The target is a protein from Micrococcales that belongs to the vicinal oxygen chelate (VOC) family. The site of interest spans helices, neighbouring strands and nearby loops, and the binder is an antibody Fv made of a heavy and a light variable domain.

Target sequence: MRLGMITLDTLDPAPVAAWWAELLGGALNDVGGTGEFLVLSGAIPGINLGFAKVPDPTPGKNLIHLDFDLEAGEEREALLNSVRAAGAEHQAHHEFPGIQWDVFTDPFGTVFCIGDAHD

Starting design: VH: QVQLVQSGAEVKKPGASVKVSCKASGYTSTNLQIHWVRQAPGQGLEWMGRISLTIGVKKYAPRLQDRVTMTRDTSTSTVYMELSSLRSEDTAVYYCARWDDVDGEDYWGQGTTVTVSS VL: DVVMTQSPLSLPVTLGQPASISCKSSQSLVDIYGFSNLHWFQQRPGQSPRRLIYKASKRDSGVPDRFSGSGSGTDFTLKISRVEAEDVGVYYCMQLLDGLYTFGQGTRLEIK

In silico complex, binder last:
Amino acid sequence: MRLGMITLDTLDPAPVAAWWAELLGGALNDVGGTGEFLVLSGAIPGINLGFAKVPDPTPGKNLIHLDFDLEAGEEREALLNSVRAAGAEHQAHHEFPGIQWDVFTDPFGTVFCIGDAHD
Amino acid sequence: QVQLVQSGAEVKKPGASVKVSCKASGYTSTNLQIHWVRQAPGQGLEWMGRISLTIGVKKYAPRLQDRVTMTRDTSTSTVYMELSSLRSEDTAVYYCARWDDVDGEDYWGQGTTVTVSS
Amino acid sequence: DVVMTQSPLSLPVTLGQPASISCKSSQSLVDIYGFSNLHWFQQRPGQSPRRLIYKASKRDSGVPDRFSGSGSGTDFTLKISRVEAEDVGVYYCMQLLDGLYTFGQGTRLEIK
């Protein structure tokens, strides 16, 4: 079996999906045409992001969060500044020898991380 | 009615750089991805990369990533594409474009001719 | 690398007759809900390109209903049910995969 999609629960999929599409690129698909389930495809290798309308999304820190790494040729501080400018809130910076990451909350409450490029 | 207006034609020597501008107007969305596509004389279309006008996140075509730089100026609603170390093979019309896969709309600039000759 | 191959590269057509253009991808473009990130563009002589079809089969705003797209996986087709004089130009497929866009080499449609 293969991981096909990670789905974020939300009260309103449209603005959440648009924010992630702006950050990652790719194409949004409105499954069933109702706006209740949006799928971002073509952005992340091998998987989709889903955005599902639910009546009461779980409050607080998400149990699972997405860890992104820089791609080759991306400038770290420029990317982090763009993410802040898009309305994400920087939570923490962590650093060990040879590894670092920054923790963010998207404007809708989802925690995610941005690490360095890997070889 | 979205409009994309590009800077004028340029003539460059090999080894120089060129910077083409694309000014967006008439949009109301906060999310605006601008693509750059070029077309050499008599040839097909080649995607060069994209930049978000609103947040500045970018993605470059791997074949060009060492020579292309995309930037933005939110105060003028303008994106820029700079191509360095120009070769004669970079002679092309350079387009900026926006397309939307939710509402089924697309907009293209008028194109900017860049000629690289000695 | 994804390779997009179009056929035919040159397509002479009589006015009022149908036309069909094929696009093949080296990798599958189907997502889990049957949407394909495959698009079709038209470039008329001396003009900027414009998109006709997105997600394999959906028409952009203002595109005549004589244009249709079909296919999935690796094989896609653009059809023009009745070719008009204004349809002269070059047609490109384009795919989106892993954040990258790739155009086919183009199909030149001419009235014979």

Binder residues carry the prefix H: or L: for the heavy or light chain, and target residues carry none. Numbering runs sequentially along each chain and follows no antibody scheme. All structures and outcomes here are computed predictions, untested by experiment.

## Design 1: H:S52→P

The predicted effect of H:S52→P on binding is strongly detrimental. In the starting design, this CDR-H2 serine forms a hydrogen bond with E22, a glutamate on a target helix. With proline, the binder cannot be placed reliably on the target, so there are no new contacts to examine.

Proline lacks a hydroxyl and restricts the backbone, so it probably both removes the bond and distorts the loop. The starting design is retained.

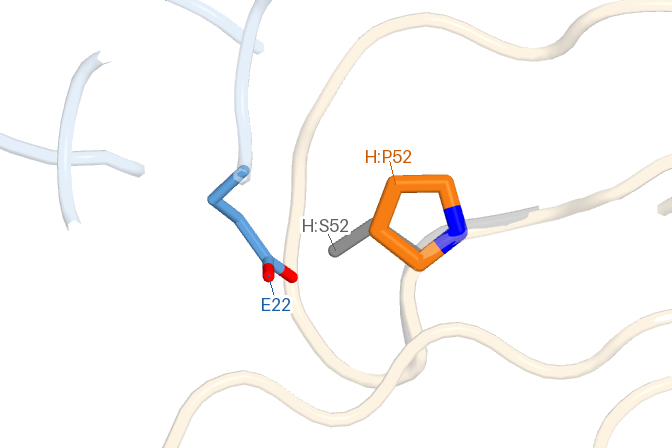
H:S52→P beside target E22, with the variant laid onto the earlier design's pose, the old side chain in gray, the new one in orange and the target in blue. Throughout, dashed lines are the polar contacts of just the one model drawn; the text goes by what most predictions agree on, which may be fewer bonds.

## Design 2: L:Y33→Q

The L:Y33→Q variant's predicted affinity is higher than that of the starting design. The tyrosine, in CDR-L1, rests against M5 on a target strand. Glutamine keeps that contact and also reaches N48, while its neighbour L:I32 settles against R2 and G4.

A plausible reading is that a slim, flexible side chain lets this loop fit the surface better than a rigid aromatic ring does. The change is carried forward.

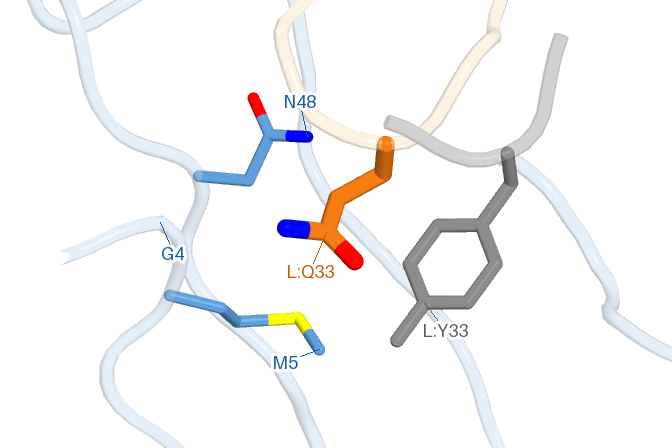
L:Y33→Q with target G4, M5 and N48, the old binder laid onto the new pose.

## Design 3: H:D101→S

After H:D101→S, the binder is expected to bind much as before. In the best design so far, this CDR-H3 aspartate only grazes A27 and L28, and serine does the same. The negative charge therefore seems to contribute little. The aspartate stays.

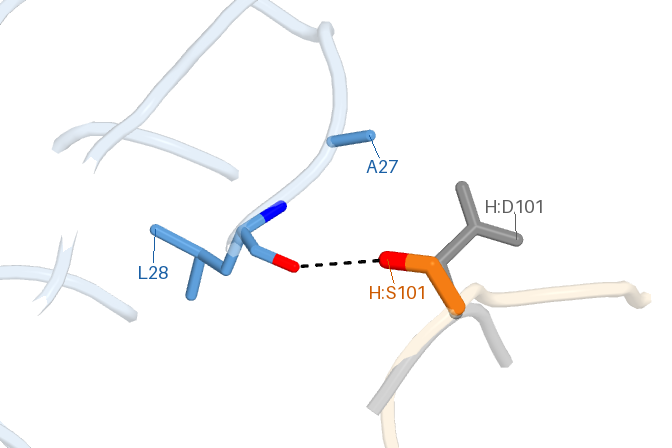
H:D101→S near target A27 and L28.

## Design 4: L:Q33→M

With L:Q33→M installed, the design is predicted to be a roughly equivalent binder. Methionine still lies against M5, but the contact with N48 goes, as does the one between L:I32 and R2.

Methionine resembles glutamine in length and flexibility but has no amide. The tie suggests that shape matters more than polarity at this position. Glutamine is kept.

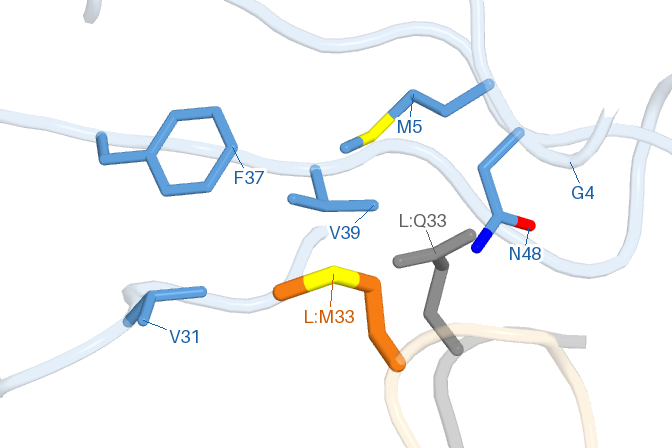
L:Q33→M among target G4, M5, V31, F37, V39 and N48.

## Design 5: L:D98→F

The computed effect of L:D98→F on binding is detrimental. The aspartate, in CDR-L3, makes a backbone-to-backbone hydrogen bond with G42 and leans on P45, both in a target loop. Phenylalanine preserves these contacts, so they do not explain the drop.

The losses appear elsewhere: L:L96 no longer sits against G42, and H:Q33 loses its hydrogen bond to the backbone of E22. The bulky ring, or the missing charge, may shift how the whole Fv sits. The change is dropped.

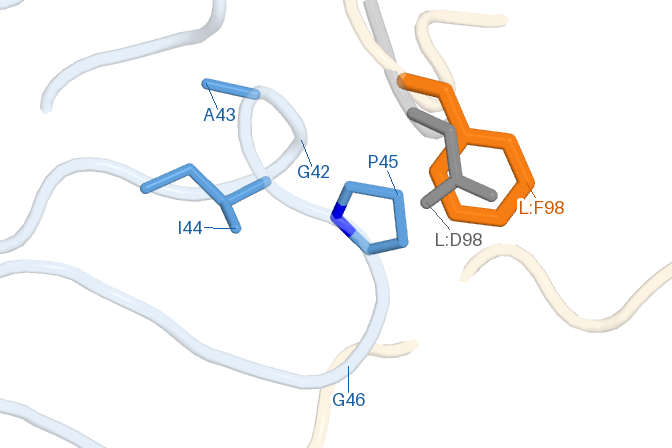
L:D98→F alongside the target stretch from G42 to G46.

## Design 6: H:V102→L

Compared with the best design so far, the H:V102→L variant has a higher modelled affinity. Valine at this CDR-H3 position hardly reaches L28, whereas leucine lies along L28, N29 and D30.

Leucine is one carbon longer and branches farther from the backbone, which probably lets it fill a gap that valine leaves. Even polar residues such as asparagine and aspartate offer carbon atoms for a nonpolar side chain to rest on. Leucine is carried forward.

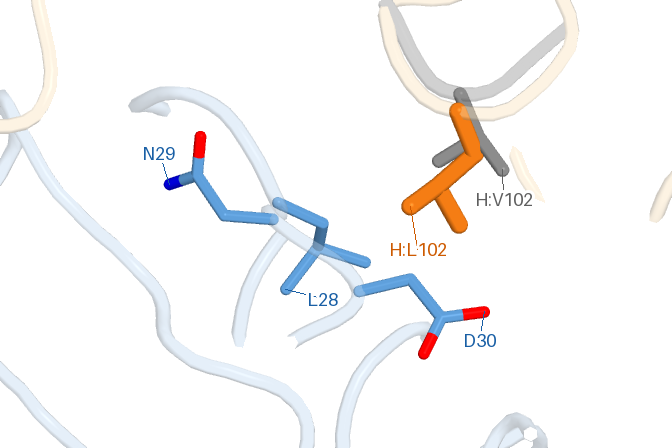
H:V102→L with target L28, N29 and D30.

## Design 7: H:I55→M

After H:I55→M, the binder is predicted to bind tighter. The isoleucine, in CDR-H2, touches E22 and A86 on the helical part of the site. Methionine keeps these contacts and extends to W19 and L23. A backbone hydrogen bond to S82, present in the starting design, also returns.

The longer, unbranched chain likely reaches hydrophobic surface that the stiffer isoleucine covers poorly. Methionine joins L:Q33 and H:L102 in the best design so far.

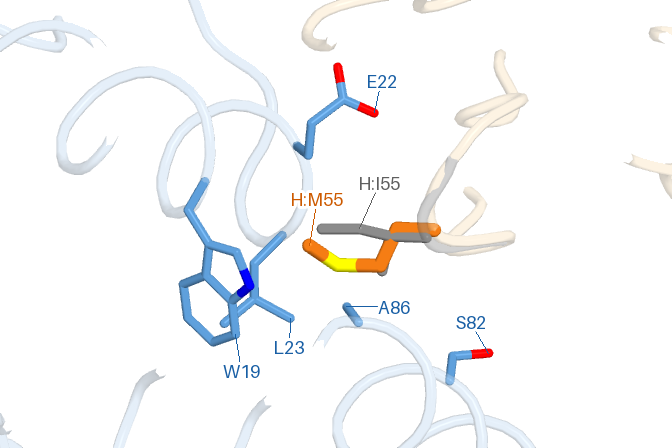
H:I55→M with target W19, E22, L23, S82 and A86.

## Design 8: L:I32→N

With L:I32→N in place, the design is expected to bind about equally well. This CDR-L1 isoleucine rests on R2 and G4. Asparagine still touches G4, and it forms hydrogen bonds with R2 and with the backbone of G4 and G46.

Added hydrogen bonds need not be a net gain, because polar groups must give up bonds to water to form them. That cost may cancel the benefit here. Isoleucine is retained.

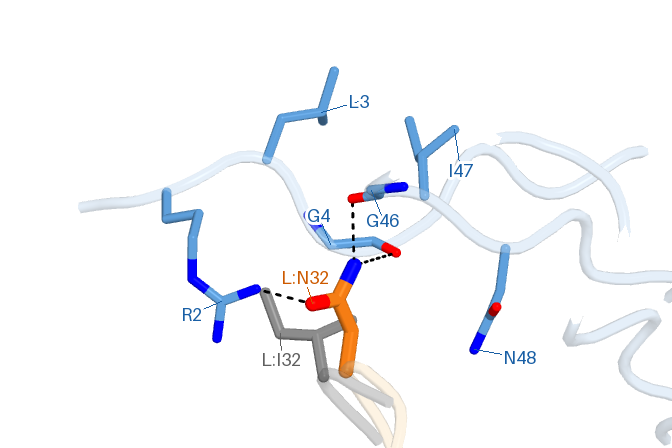
L:I32→N near target R2, G4, G46 and N48.

## Design 9: L:S36→T

The modelled effect of L:S36→T on binding is essentially neutral. Neither serine nor threonine makes a lasting contact with the target from this CDR-L1 position, so the extra methyl group presumably has nothing to act on. Lying in a CDR does not by itself put a residue in the interface. Serine stays.

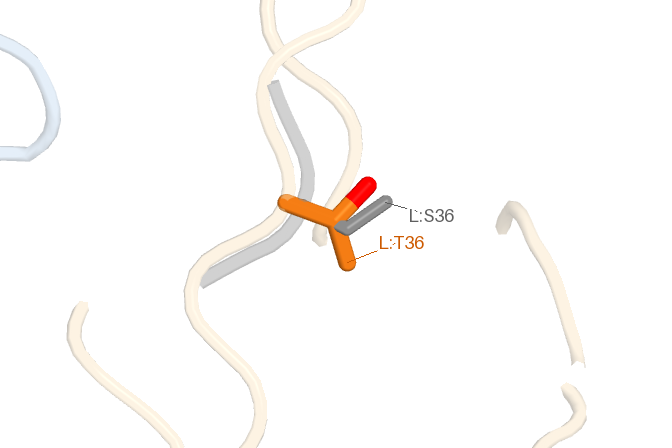
L:S36→T, with no target residue close enough to be drawn.

## Design 10: L:A56→V

The L:A56→V variant's computed affinity is about the same as that of the best design so far. This CDR-L2 position follows L:K55, which hydrogen-bonds to N29 and the backbone of L28, but neither alanine nor valine consistently touches the target. The added bulk appears to be tolerated without helping, and alanine is kept.

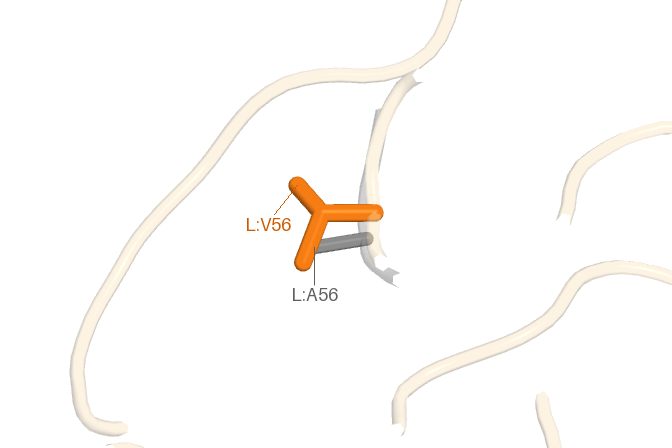
L:A56→V, with no target residue near enough to appear.

## Design 11: L:I32→G

After L:I32→G, predicted binding remains much as before. Glycine has no side chain, and the contacts that isoleucine makes with R2 and G4 disappear.

Isoleucine, asparagine and glycine thus fare alike despite very different contacts. The position seems to contribute little, which shows why a visible contact needs testing before it is given credit. Isoleucine again stays.

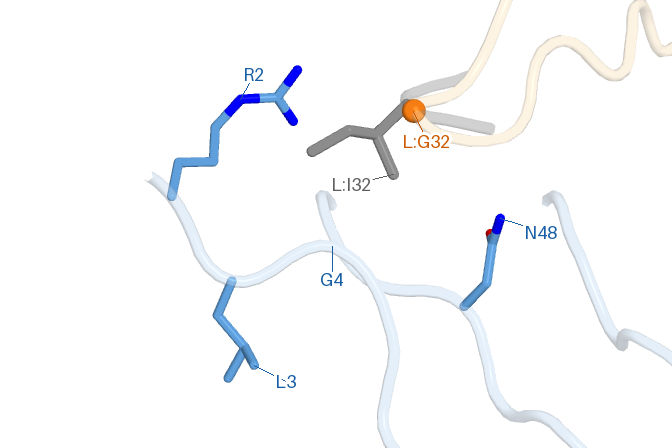
L:I32→G with target R2, L3, G4 and N48.

## Design 12: H:L102→Q

With H:L102→Q installed, the design is predicted to be an inferior binder. Glutamine holds on to L28 but gives up leucine's contacts with N29 and D30. Elsewhere, L:D31 gains a hydrogen bond to S41, while H:M55 loses its backbone bond to S82.

Glutamine has ample length, so reach alone seems insufficient. Taken with valine, this suggests that the position needs both length and a broad nonpolar tip. Leucine is retained.

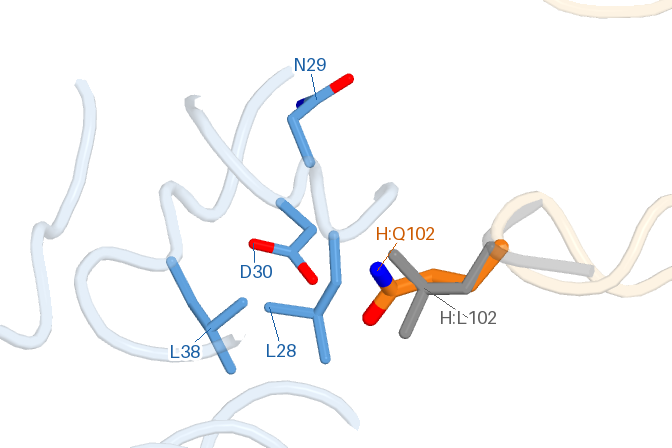
H:L102→Q with target L28, N29, D30 and L38.

## Design 13: H:L32→V

The predicted effect of H:L32→V on binding is close to neutral. This CDR-H1 residue hydrogen-bonds to E22 through its backbone, and valine does so just as leucine does. Because the main chain makes the contact, a modest side-chain swap probably matters little. Leucine stays.

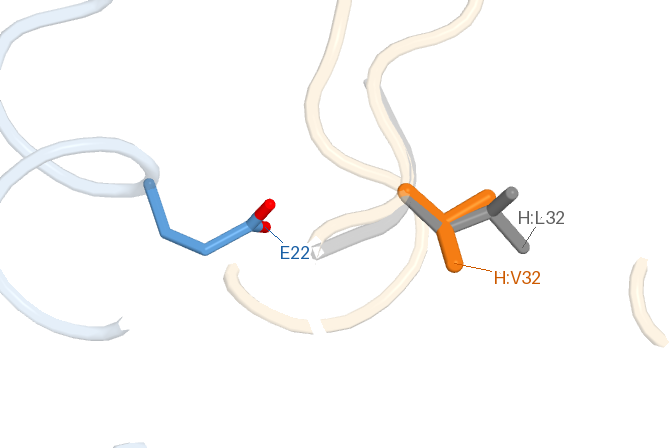
H:L32→V beside target E22.

## Design 14: H:S52→H

The H:S52→H variant's modelled affinity is far lower than that of the best design so far. Histidine still forms a hydrogen bond with E22 and also presses against it, and H:R50 gains a bond to the backbone of L24. However, H:T54 loses its hydrogen bond to E22, and H:M55 loses contact with W19 and L23.

The ring probably crowds the space beside the glutamate and displaces its CDR-H2 neighbours. Together with proline, this suggests that the position needs a small residue that bonds without disturbing the loop. Serine is kept.

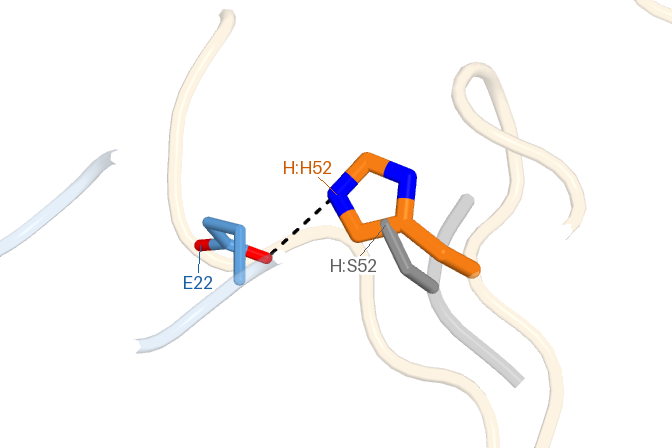
H:S52→H beside target E22.

## The best design and what the target wants

The best design overall is design 7, which carries L:Y33→Q, H:V102→L and H:I55→M. It is predicted to bind far better than the starting design, although confidence in its modelled interface is only moderate.

Final design: VH: QVQLVQSGAEVKKPGASVKVSCKASGYTSTNLQIHWVRQAPGQGLEWMGRISLTMGVKKYAPRLQDRVTMTRDTSTSTVYMELSSLRSEDTAVYYCARWDDLDGEDYWGQGTTVTVSS VL: DVVMTQSPLSLPVTLGQPASISCKSSQSLVDIQGFSNLHWFQQRPGQSPRRLIYKASKRDSGVPDRFSGSGSGTDFTLKISRVEAEDVGVYYCMQLLDGLYTFGQGTRLEIK

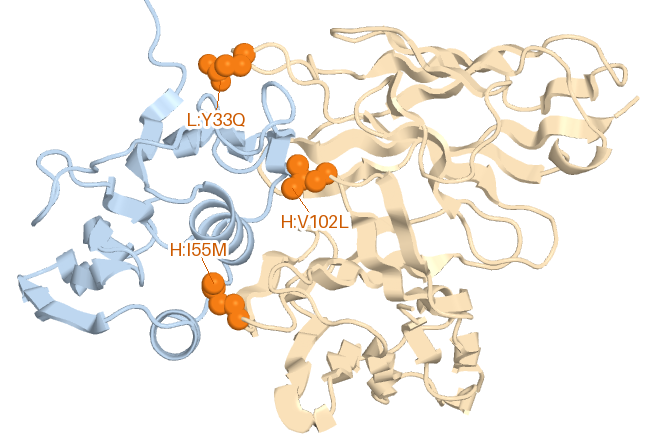
The whole final complex, with the target in pale blue, the binder in pale orange and the side chains from L:Y33→Q, H:V102→L and H:I55→M as orange spheres.

On the helical side of the site, the predictions favor a close fit around E22, which is held by the small hydroxyl side chains of H:S52 and H:T54 and by the backbone of H:L32. Beside them, H:55 does best with a long, flexible hydrophobic chain that reaches W19 and L23. Along the strands, they favor leucine's nonpolar reach at H:102, against L28 to D30, and a slim, flexible chain such as glutamine or methionine at L:33, against M5. CDR-L3 holds G42 through the backbone of L:D98 and L:G99.

The predictions argue against proline or histidine at H:52, the aromatic residues tried at L:33 and L:98, and a shorter or polar side chain at H:102. The substitutions tried at H:32, H:101, L:32, L:36 and L:56 make little computed difference. Overall, they favor side chains that fill the available space while leaving their neighbours' contacts intact.